The binder in this study covers a mixed surface of its target, the Immunity MXAN-0049 protein domain-containing protein from Capnocytophaga. The site spans strands, several loops and the side of a helix, with hydrophobic side chains lying among acidic and basic ones. Nothing here was tested at the bench: the structures and all changes in binding are computational predictions.

Target sequence: MWYFLISNSDSYIEIQGSYDRVRNIFFSNQREPIENLELIAIAQEGLTKEILLEVDYLEDVIMGGIPVFSARFKEVIQPHLNGEMDFVPCKVLVKNDSYLFYAVRINTIMPIIDYEKSGHRELARGGTIIDDPIIIKEDIDPNLLIVRDAKYMSNFVVSNTLKKLIEKENLKVGFYRD

Starting design, a 72-residue minibinder: MKTQEEKKQEVLDRIKASDESEEIKAFAEDLLDVLVELGGDPKALERKVSKGDPAQDQALVVVFRLGPDVFN

Backbone model:
Amino acid sequence: MWYFLISNSDSYIEIQGSYDRVRNIFFSNQREPIENLELIAIAQEGLTKEILLEVDYLEDVIMGGIPVFSARFKEVIQPHLNGEMDFVPCKVLVKNDSYLFYAVRINTIMPIIDYEKSGHRELARGGTIIDDPIIIKEDIDPNLLIVRDAKYMSNFVVSNTLKKLIEKENLKVGFYRD
Amino acid sequence: MKTQEEKKQEVLDRIKASDESEEIKAFAEDLLDVLVELGGDPKALERKVSKGDPAQDQALVVVFRLGPDVFN
């Protein structure tokens, strides 16, 4: 069983920087080194410091393929990983304060969307996008923890195994299936 | 207060005035139509677009550079 992540309530940020550069860091098949990268994100309307201290997952308002997790998430989840996630420091700004979170590059990449069964839309000028319903393949290796789609790379899913670990550690991360 | 159509027209004008190729402008205009159908939600649009086609990649960049400050 595979799940999308969803923010709990007003948990939105805007990662600062050129959209081109941020995409190249997190979605490129030629993975740039991230060792010295640091990001800044601005908390969006409604994300107060009280909410920020209670949540473990934040969403960027533009780029859905870059999950941002709390420092506690990194501390308790990282020992279970074998390279599936690269954690990039992300300073979240709320008024005059800053809070350390981590933007994640997902390194496990394969077809997870069933491109034949999912909705398609041909655009007027010849391009094609996927459209609802977006169908997740049923034959994804159940031993994987987190996987990003090879073609529609803003889409990623977490396994039931990772979901249960997140819940066991009482991390405040939401899940849904279509 | 701007209407959804006024917001769309403002972004469309910015796309047409940009330095991008005509091919990229055409894709960006189509993606703007989809963005408007999605209620101006850039994240909803991004999940639907393939990454790896250079023209589509750049068109998405154009829409997100020119659109979010009008819809957000």
């Amino acid at each position: 069983m595979w799940y999308f992540l969803i923010s709990n309530s007003d948990s939105y940020i805007e990662i600062q920087g050129s959209y081109d550069r941020v995409r190249n860091i997190f979605f490129s098949n030629q993975r740039e080194p991230i060792e010295n990268l640091e990001l800044i994100a601005i908390a969006q309307e409604g994300l107060t410091k009280e909410i920020l201290l209670e949540v473990d997952y934040l969403e960027d308002v533009i780029m859905g393929g870059i999950p941002v997790f709390s420092a506690r998430f990194k501390e308790v989840i990282q020992p279970h990983l074998n390279g599936e996630m690269d954690f990039v420091p992300c300073k979240v700004l709320v008024k005059n304060d800053s809070y350390l979170f981590y933007a994640v590059r997902i390194n496990t990449i394969m077809p997870i969307i069933d491109y034949e069964k999912s909705g398609h839309r041909e655009l007027a000028r010849g391009g094609t996008i996927i459209d609802d319903p977006i169908i997740i393949k049923e034959d994804i290796d159940p031993n994987l923890l987190i996987v990003r789609d090879a073609k529609y790379m803003s889409n990623f899913v977490v396994s039931n195994t990772l979901k249960k670990l997140i819940e066991k550690e009482n991390l405040k991360v939401g899940f849904y299936r279509d | 207060m701007k209407t959804q159509e006024e917001k769309k027209q403002e972004v469309l004008d910015r796309i047409k005035a940009s330095d991008e190729s005509e091919e990229i402008k055409a894709f960006a205009e189509d993606l703007l139509d989809v963005l408007v159908e999605l209620g101006g939600d850039p994240k909803a649009l991004e999940r639907k677009v393939s990454k790896g086609d250079p023209a589509q990649d750049q068109a998405l960049v154009v829409v997100f550079r020119l659109g979010p400050d009008v819809f957000n």

The binder's second helix lies along target Arg121 to Ile129. Its third helix reaches target Ile130 to Asp132 and the loop around Ile62, while the following loop and fourth helix approach target Lys151, Tyr19 and Arg23. Mutations always refer to the binder, and each mutant is compared with the parent, the best design so far.

## Mutant 1: Lys51Ser

Lys51Ser is predicted to boost binding. The lysine, in the loop after the third helix, held a positive charge close to target Arg23. Serine instead hydrogen bonds to that arginine and to the backbone of target Met153, keeping the backbone link to target Lys151. Trading repulsion for hydrogen bonds probably explains the gain, and this mutant becomes the parent.

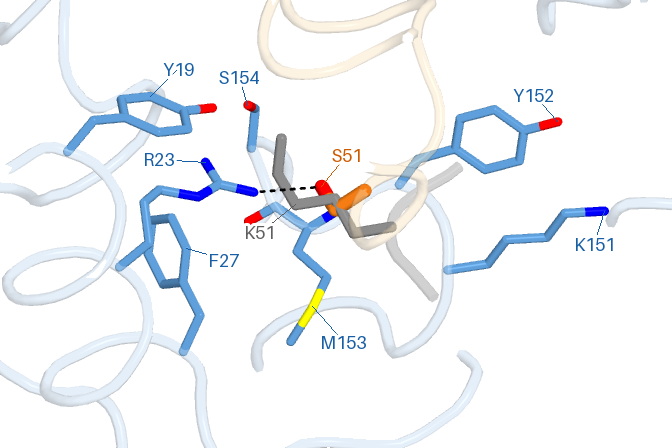
Lys51Ser near target Arg23, Lys151 and Met153, with the old side chain gray, the new one orange and target residues blue. Each close-up shows one of several predicted models, with close polar atoms joined by dashes; the text follows the consensus of the predictions, so the two can differ.

## Mutant 2: Glu29Leu + Asp41Glu + Glu46Arg

Together, Glu29Leu + Asp41Glu + Glu46Arg are predicted to be neutral. Leu29 replaces a salt bridge to target Arg125 with packing, and Glu41 loses the aspartate's hydrogen bond to target Tyr12. Arg46 hydrogen bonds to the backbone of target Ile62 but brings like charge near target Arg23. Gains and losses may cancel, and the parent stays.

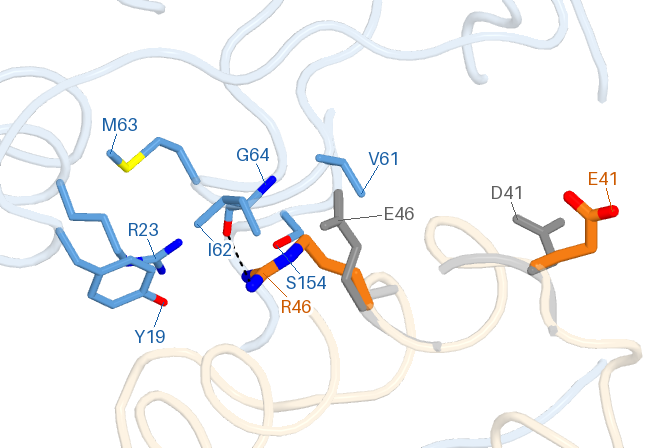
Glu46Arg and Asp41Glu, with target Tyr19, Arg23, Ile62 and Gly64.

## Mutant 3: Asp30Ser

Asp30Ser is predicted to be harmless, though no improvement. On the second helix, serine gives up the salt bridge to target Arg125 but still hydrogen bonds to its backbone and touches target Leu123. The negative charge therefore seems dispensable here. The parent is unchanged.

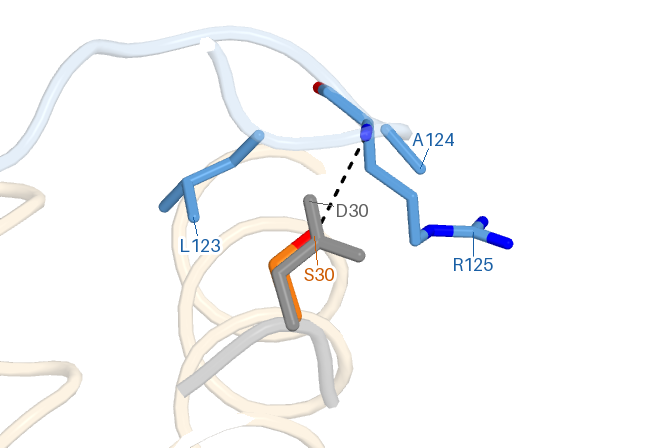
Asp30Ser beside target Leu123, Ala124 and Arg125.

## Mutant 4: Glu29Tyr + Val34Glu + Asp57Trp

The Glu29Tyr + Val34Glu + Asp57Trp mutant is predicted to bind more weakly, and is dropped. Tyr29 rests against target Arg125 without a salt bridge, and Trp57 meets target Arg23 where the aspartate touched Tyr19. Glu34 pairs with target Arg121, but binder Glu37 loses that same partner, so the new bridge may merely replace an old one.

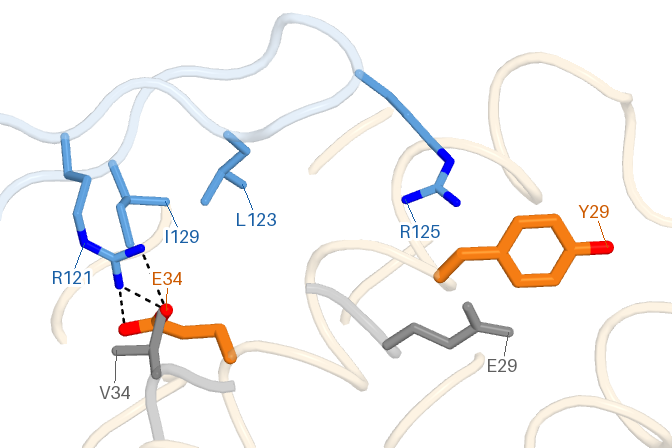
Val34Glu and Glu29Tyr, with target Arg121, Leu123, Arg125 and Ile129.

## Mutant 5: Leu31Phe

Leu31Phe is predicted to leave binding about the same. The leucine, in the second helix, only grazed target Leu123 and Ile129, whereas the larger ring settles against Leu123. Added hydrophobic contact does not always pay, and the parent keeps its leucine.

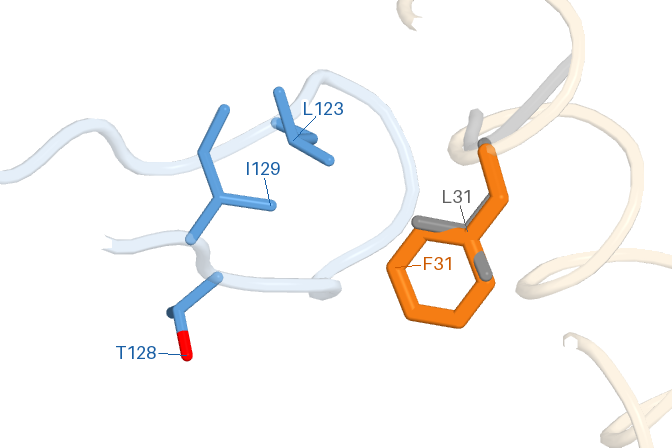
Leu31Phe near target Leu123, Thr128 and Ile129.

## Mutant 6: Glu46Lys + Arg47His

Glu46Lys + Arg47His is predicted to be deleterious. Lys46 hydrogen bonds to the target backbone at Asp60 rather than Gly65. His47 stays bonded to target Asn155 but, being shorter and mostly uncharged, loses the arginine's contacts with target Tyr176 and Asp178. Those losses are a plausible cause, although the mutations are not tested separately. Neither is kept.

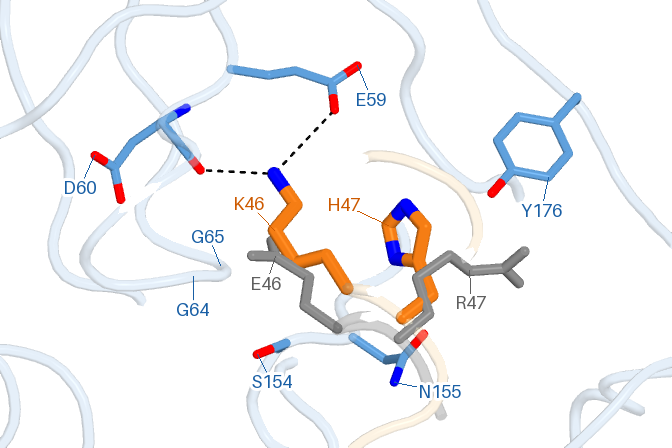
Arg47His and Glu46Lys, with target Asp60, Gly65, Asn155 and Tyr176.

## Mutant 7: Glu37Ala + Val49Asn

The pair Glu37Ala + Val49Asn is predicted to diminish binding. Alanine removes the second helix's salt bridge to target Arg121. Asn49 puts a polar group where valine brushed target Ile129 and Tyr152, and neighboring binder Lys48 loses its backbone hydrogen bond to target Ile130. Either mutation could be responsible, and the parent stands.

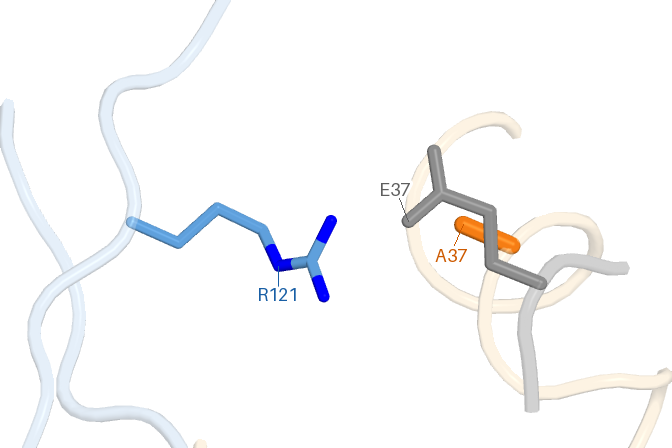
Glu37Ala opposite target Arg121.

## Mutant 8: Lys48Arg + Gly52Leu + Gln56Leu

Lys48Arg + Gly52Leu + Gln56Leu is predicted to be beneficial. Arg48 preserves the lysine's salt bridges to target Asp131 and Asp132 and extends its packing to target Ile134. Positions 52 and 56, previously without stable contacts, now lay leucines against target Lys151 and Leu123, respectively. Binder Asp57 also bonds to target Tyr19 and Arg23. No single mutation can be credited, and all three enter the new parent.

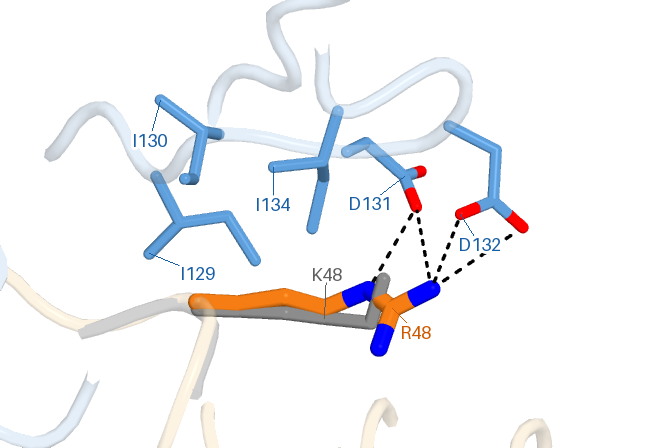
Lys48Arg among target Ile129, Ile130, Asp131, Asp132 and Ile134.

## Mutant 9: Val49Ala

Val49Ala is predicted to be harmful. This loop valine makes only glancing contact with target Ile129 and Tyr152, yet with alanine in its place, binder Val34 and Arg48 both lose their packing against Ile129. Valine may help position the residues around it, so it stays.

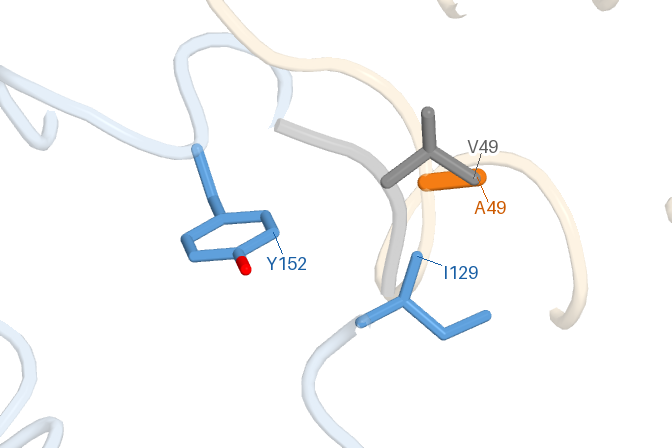
Val49Ala near target Ile129 and Tyr152.

## Mutant 10: Lys43Phe + Arg48Val

With Lys43Phe + Arg48Val, the design is predicted to bind much more weakly. Phe43 touches target Gly64, giving up the lysine's contacts with target Tyr12, Glu59 and Asp60. Val48 retains the backbone hydrogen bond to target Ile130 but cannot form salt bridges with Asp131 and Asp132. Both third-helix positions lose a positive charge near acidic partners, which likely contributes. The mutant is set aside.

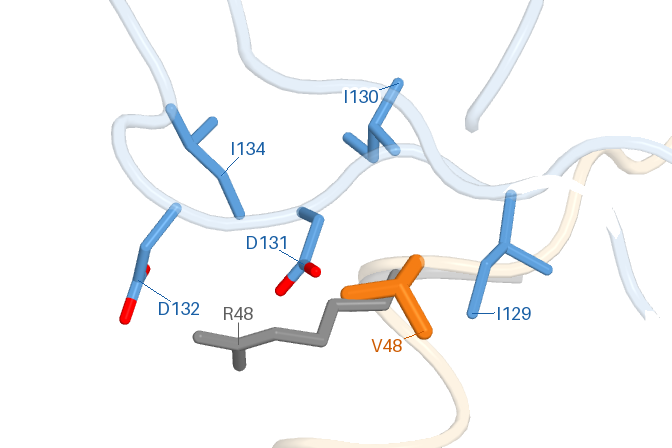
Arg48Val, with target Ile129, Ile130, Asp131, Asp132 and Ile134.

## Mutant 11: Arg48Trp

On its own, Arg48Trp is predicted to be strongly deleterious. Tryptophan still lies against target Ile129 and Ile130 and keeps the backbone hydrogen bond, but the salt bridges to target Asp131 and Asp132 vanish and the binder sits differently. Bulk apparently cannot stand in for a long, positively charged side chain here. The parent retains Arg48.

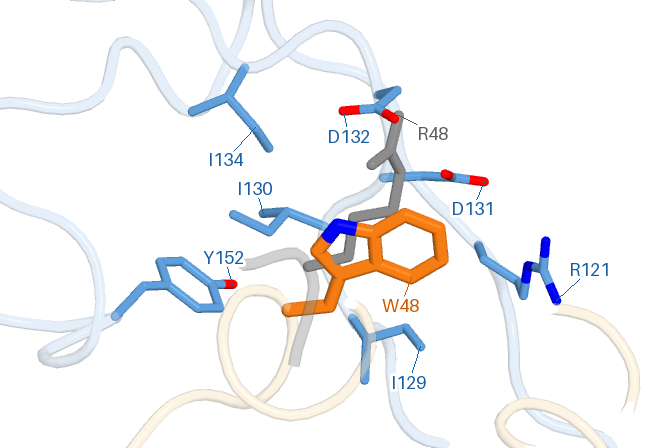
Arg48Trp, with target Ile129, Ile130, Asp131 and Asp132.

## Mutant 12: Glu37Tyr + Asp41Ala

Glu37Tyr + Asp41Ala is predicted to diminish binding sharply, and is discarded. In the parent, Glu37 pairs with target Arg121, while the loop residue Asp41 only skims target Tyr12. The mutant cannot be placed reliably on the target, so its contacts are unknown. Losing the salt bridge is one possible cause.

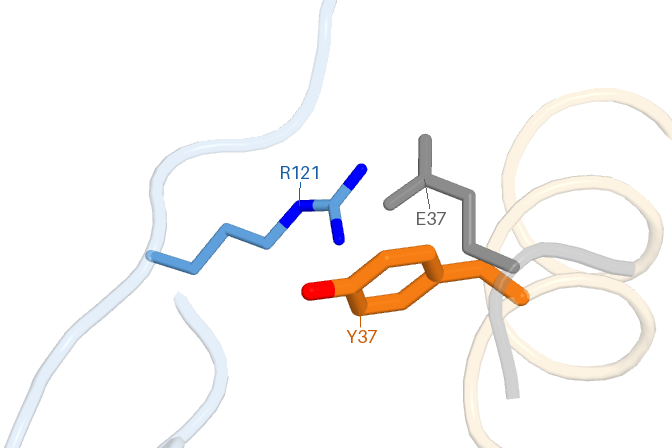
Glu37Tyr near target Arg121, with the mutant laid onto the parent's pose.

## Mutant 13: Leu56Arg

The Leu56Arg mutant is predicted to bind more weakly. On the fourth helix, arginine exchanges packing against target Leu123 for a hydrogen bond to the backbone of target Gly126. A positive charge may be a poor fit for this nonpolar spot on an arginine-bearing stretch of the target. Leucine remains in the parent.

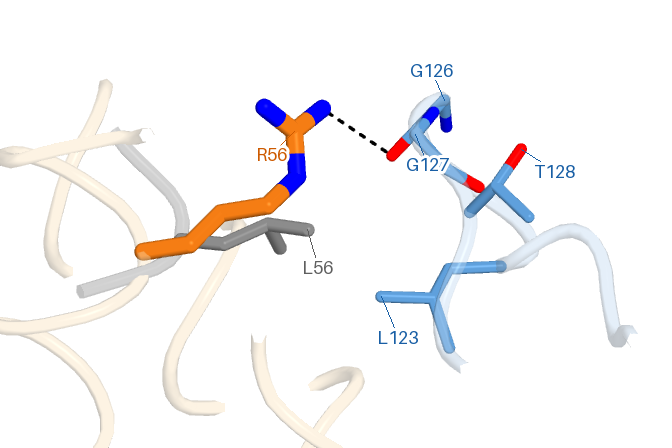
Leu56Arg near target Leu123, Gly126 and Gly127.

## Mutant 14: Asp30Val + Glu37Gln + Ser50Ala

In combination, Asp30Val + Glu37Gln + Ser50Ala are predicted to be harmful, and are not adopted. Val30 cannot make the hydrogen bond to the backbone of target Arg125 that both aspartate and serine made. Gln37 reduces the salt bridge with target Arg121 to a hydrogen bond, while Ala50 preserves contact with target Lys151 and Tyr152. The weakened polar contacts are the likelier explanation.

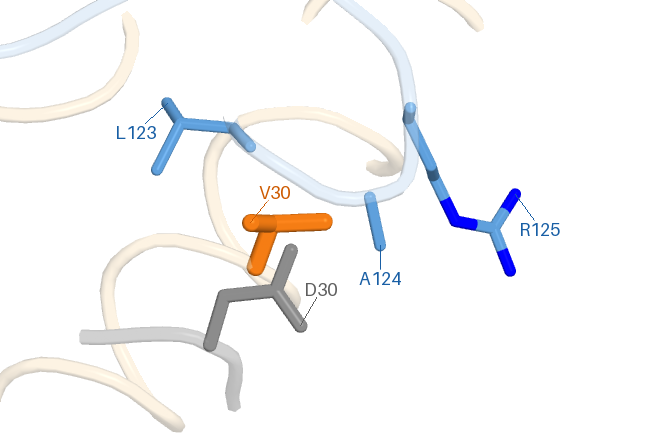
Asp30Val beside target Leu123, Ala124 and Arg125.

## Mutant 15: Pro42Ala + Lys43Tyr + Asn72Ser

Pro42Ala + Lys43Tyr + Asn72Ser is predicted to be neutral, leaving the parent in place. Ala42 touches target Ile62 instead of Tyr12 and Val61, and the terminal Ser72 loses contacts that were already faint. Tyr43 moves to target Gly64, Gly65 and Ser154, hydrogen bonding to the backbone of Ser154. Binder Arg47 loses its bridge to target Asp178 as binder Glu46 gains one to target Arg23. This region seems to accept more than one arrangement.

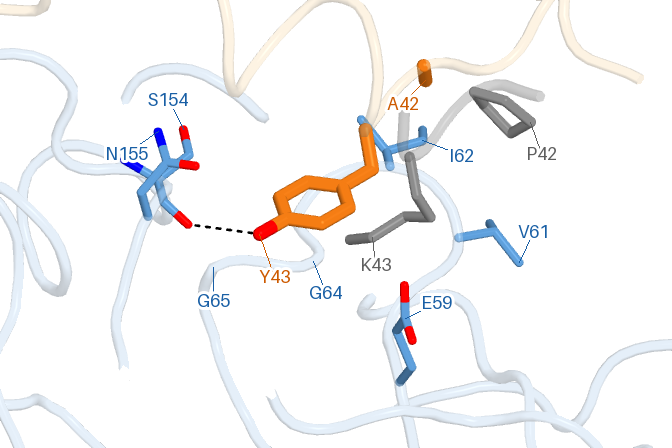
Lys43Tyr and Pro42Ala, with target Glu59, Ile62, Gly64 and Ser154.

## Mutant 16: Glu37Gln + Lys43Gln + Arg48Val

Glu37Gln + Lys43Gln + Arg48Val is predicted to be very harmful. It removes the charges that face target Arg121, Glu59, and Asp131 with Asp132, respectively. No trustworthy complex emerges, so new contacts cannot be described. The result fits the earlier losses on replacing Arg48, without isolating that mutation, and the parent stays.

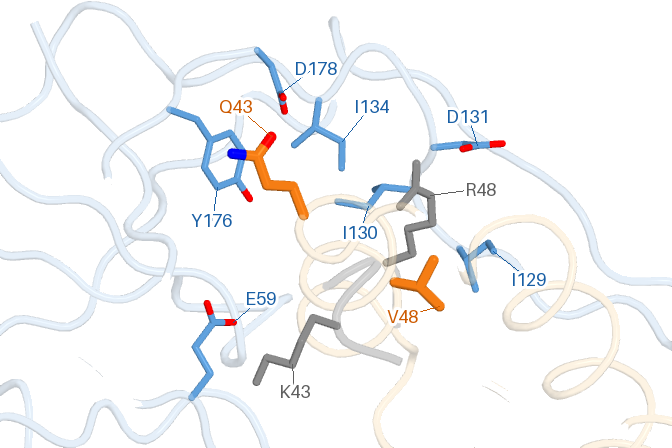
Arg48Val and Lys43Gln near target Glu59, Ile130 and Asp131, with the mutant laid onto the parent's pose.

## Mutant 17: Leu56Met + Val61Gln

The Leu56Met + Val61Gln mutant is predicted to bind more tightly, and becomes the parent. Both mutations lie in the fourth helix. Met56 rests on target Gly127 rather than Leu123, and Gln61 contacts target Tyr19 as valine did. Flexible methionine may fit the strand more closely, but the contacts do not clearly explain the gain or assign it to either mutation.

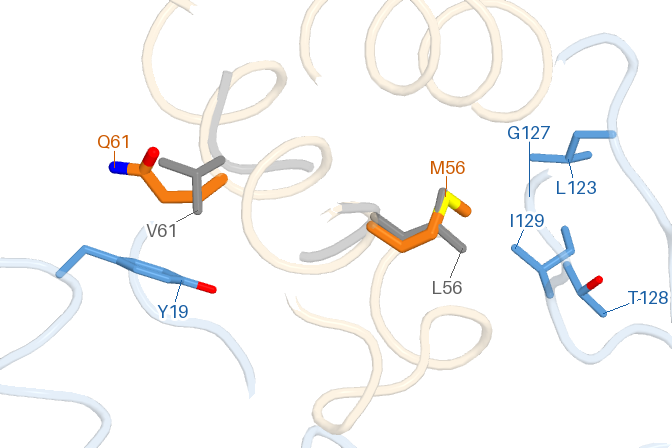
Leu56Met and Val61Gln, with target Tyr19, Leu123 and Gly127.

## What the predictions favor

Mutant 17 is the best design overall, with a confidently modelled interface and much stronger predicted binding than the start. It differs from the starting design by Lys48Arg + Lys51Ser + Gly52Leu + Gln56Met + Val61Gln.

Final design: MKTQEEKKQEVLDRIKASDESEEIKAFAEDLLDVLVELGGDPKALERRVSSLDPAMDQALQVVFRLGPDVFN

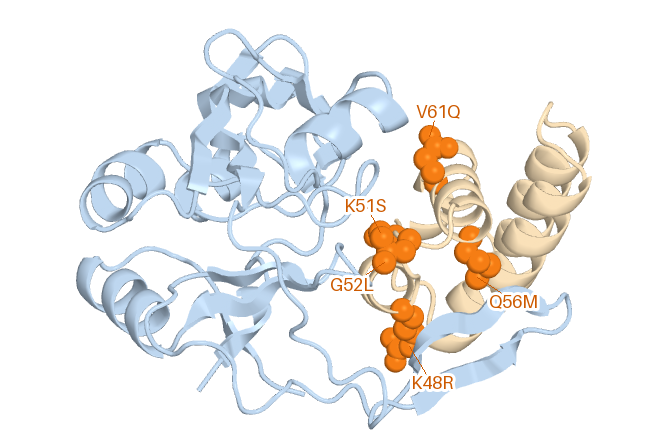
The final complex, with the target pale blue, the binder pale orange and side chains that differ from the start as orange spheres.

The predictions favor a long, basic side chain at binder position 48, able to lie along target Ile129 and Ile130 while pairing with Asp131 and Asp132. Beside it, they favor keeping Arg47 against target Asn155, Val49 as a likely support, and a small hydrogen-bonding residue at 51 facing target Arg23.

On the second helix, an acid at 37 suits target Arg121: every mutant replacing it fares worse, although each also has other mutations. Position 30 appears to need a hydrogen bond to the backbone of target Arg125 more than a charge. Nonpolar side chains at 52 and 56, against target Lys151 and the Leu123 to Gly127 stretch, accompany predicted gains, as does Gln61 against target Tyr19. Positions 29, 31, 42, 43 and 46 tolerate some substitutions.

The choices to avoid, according to the predictions, are lysine at 51, arginine at 56, alanine at 49 and, above all, a hydrophobic replacement for the positive charge at 48.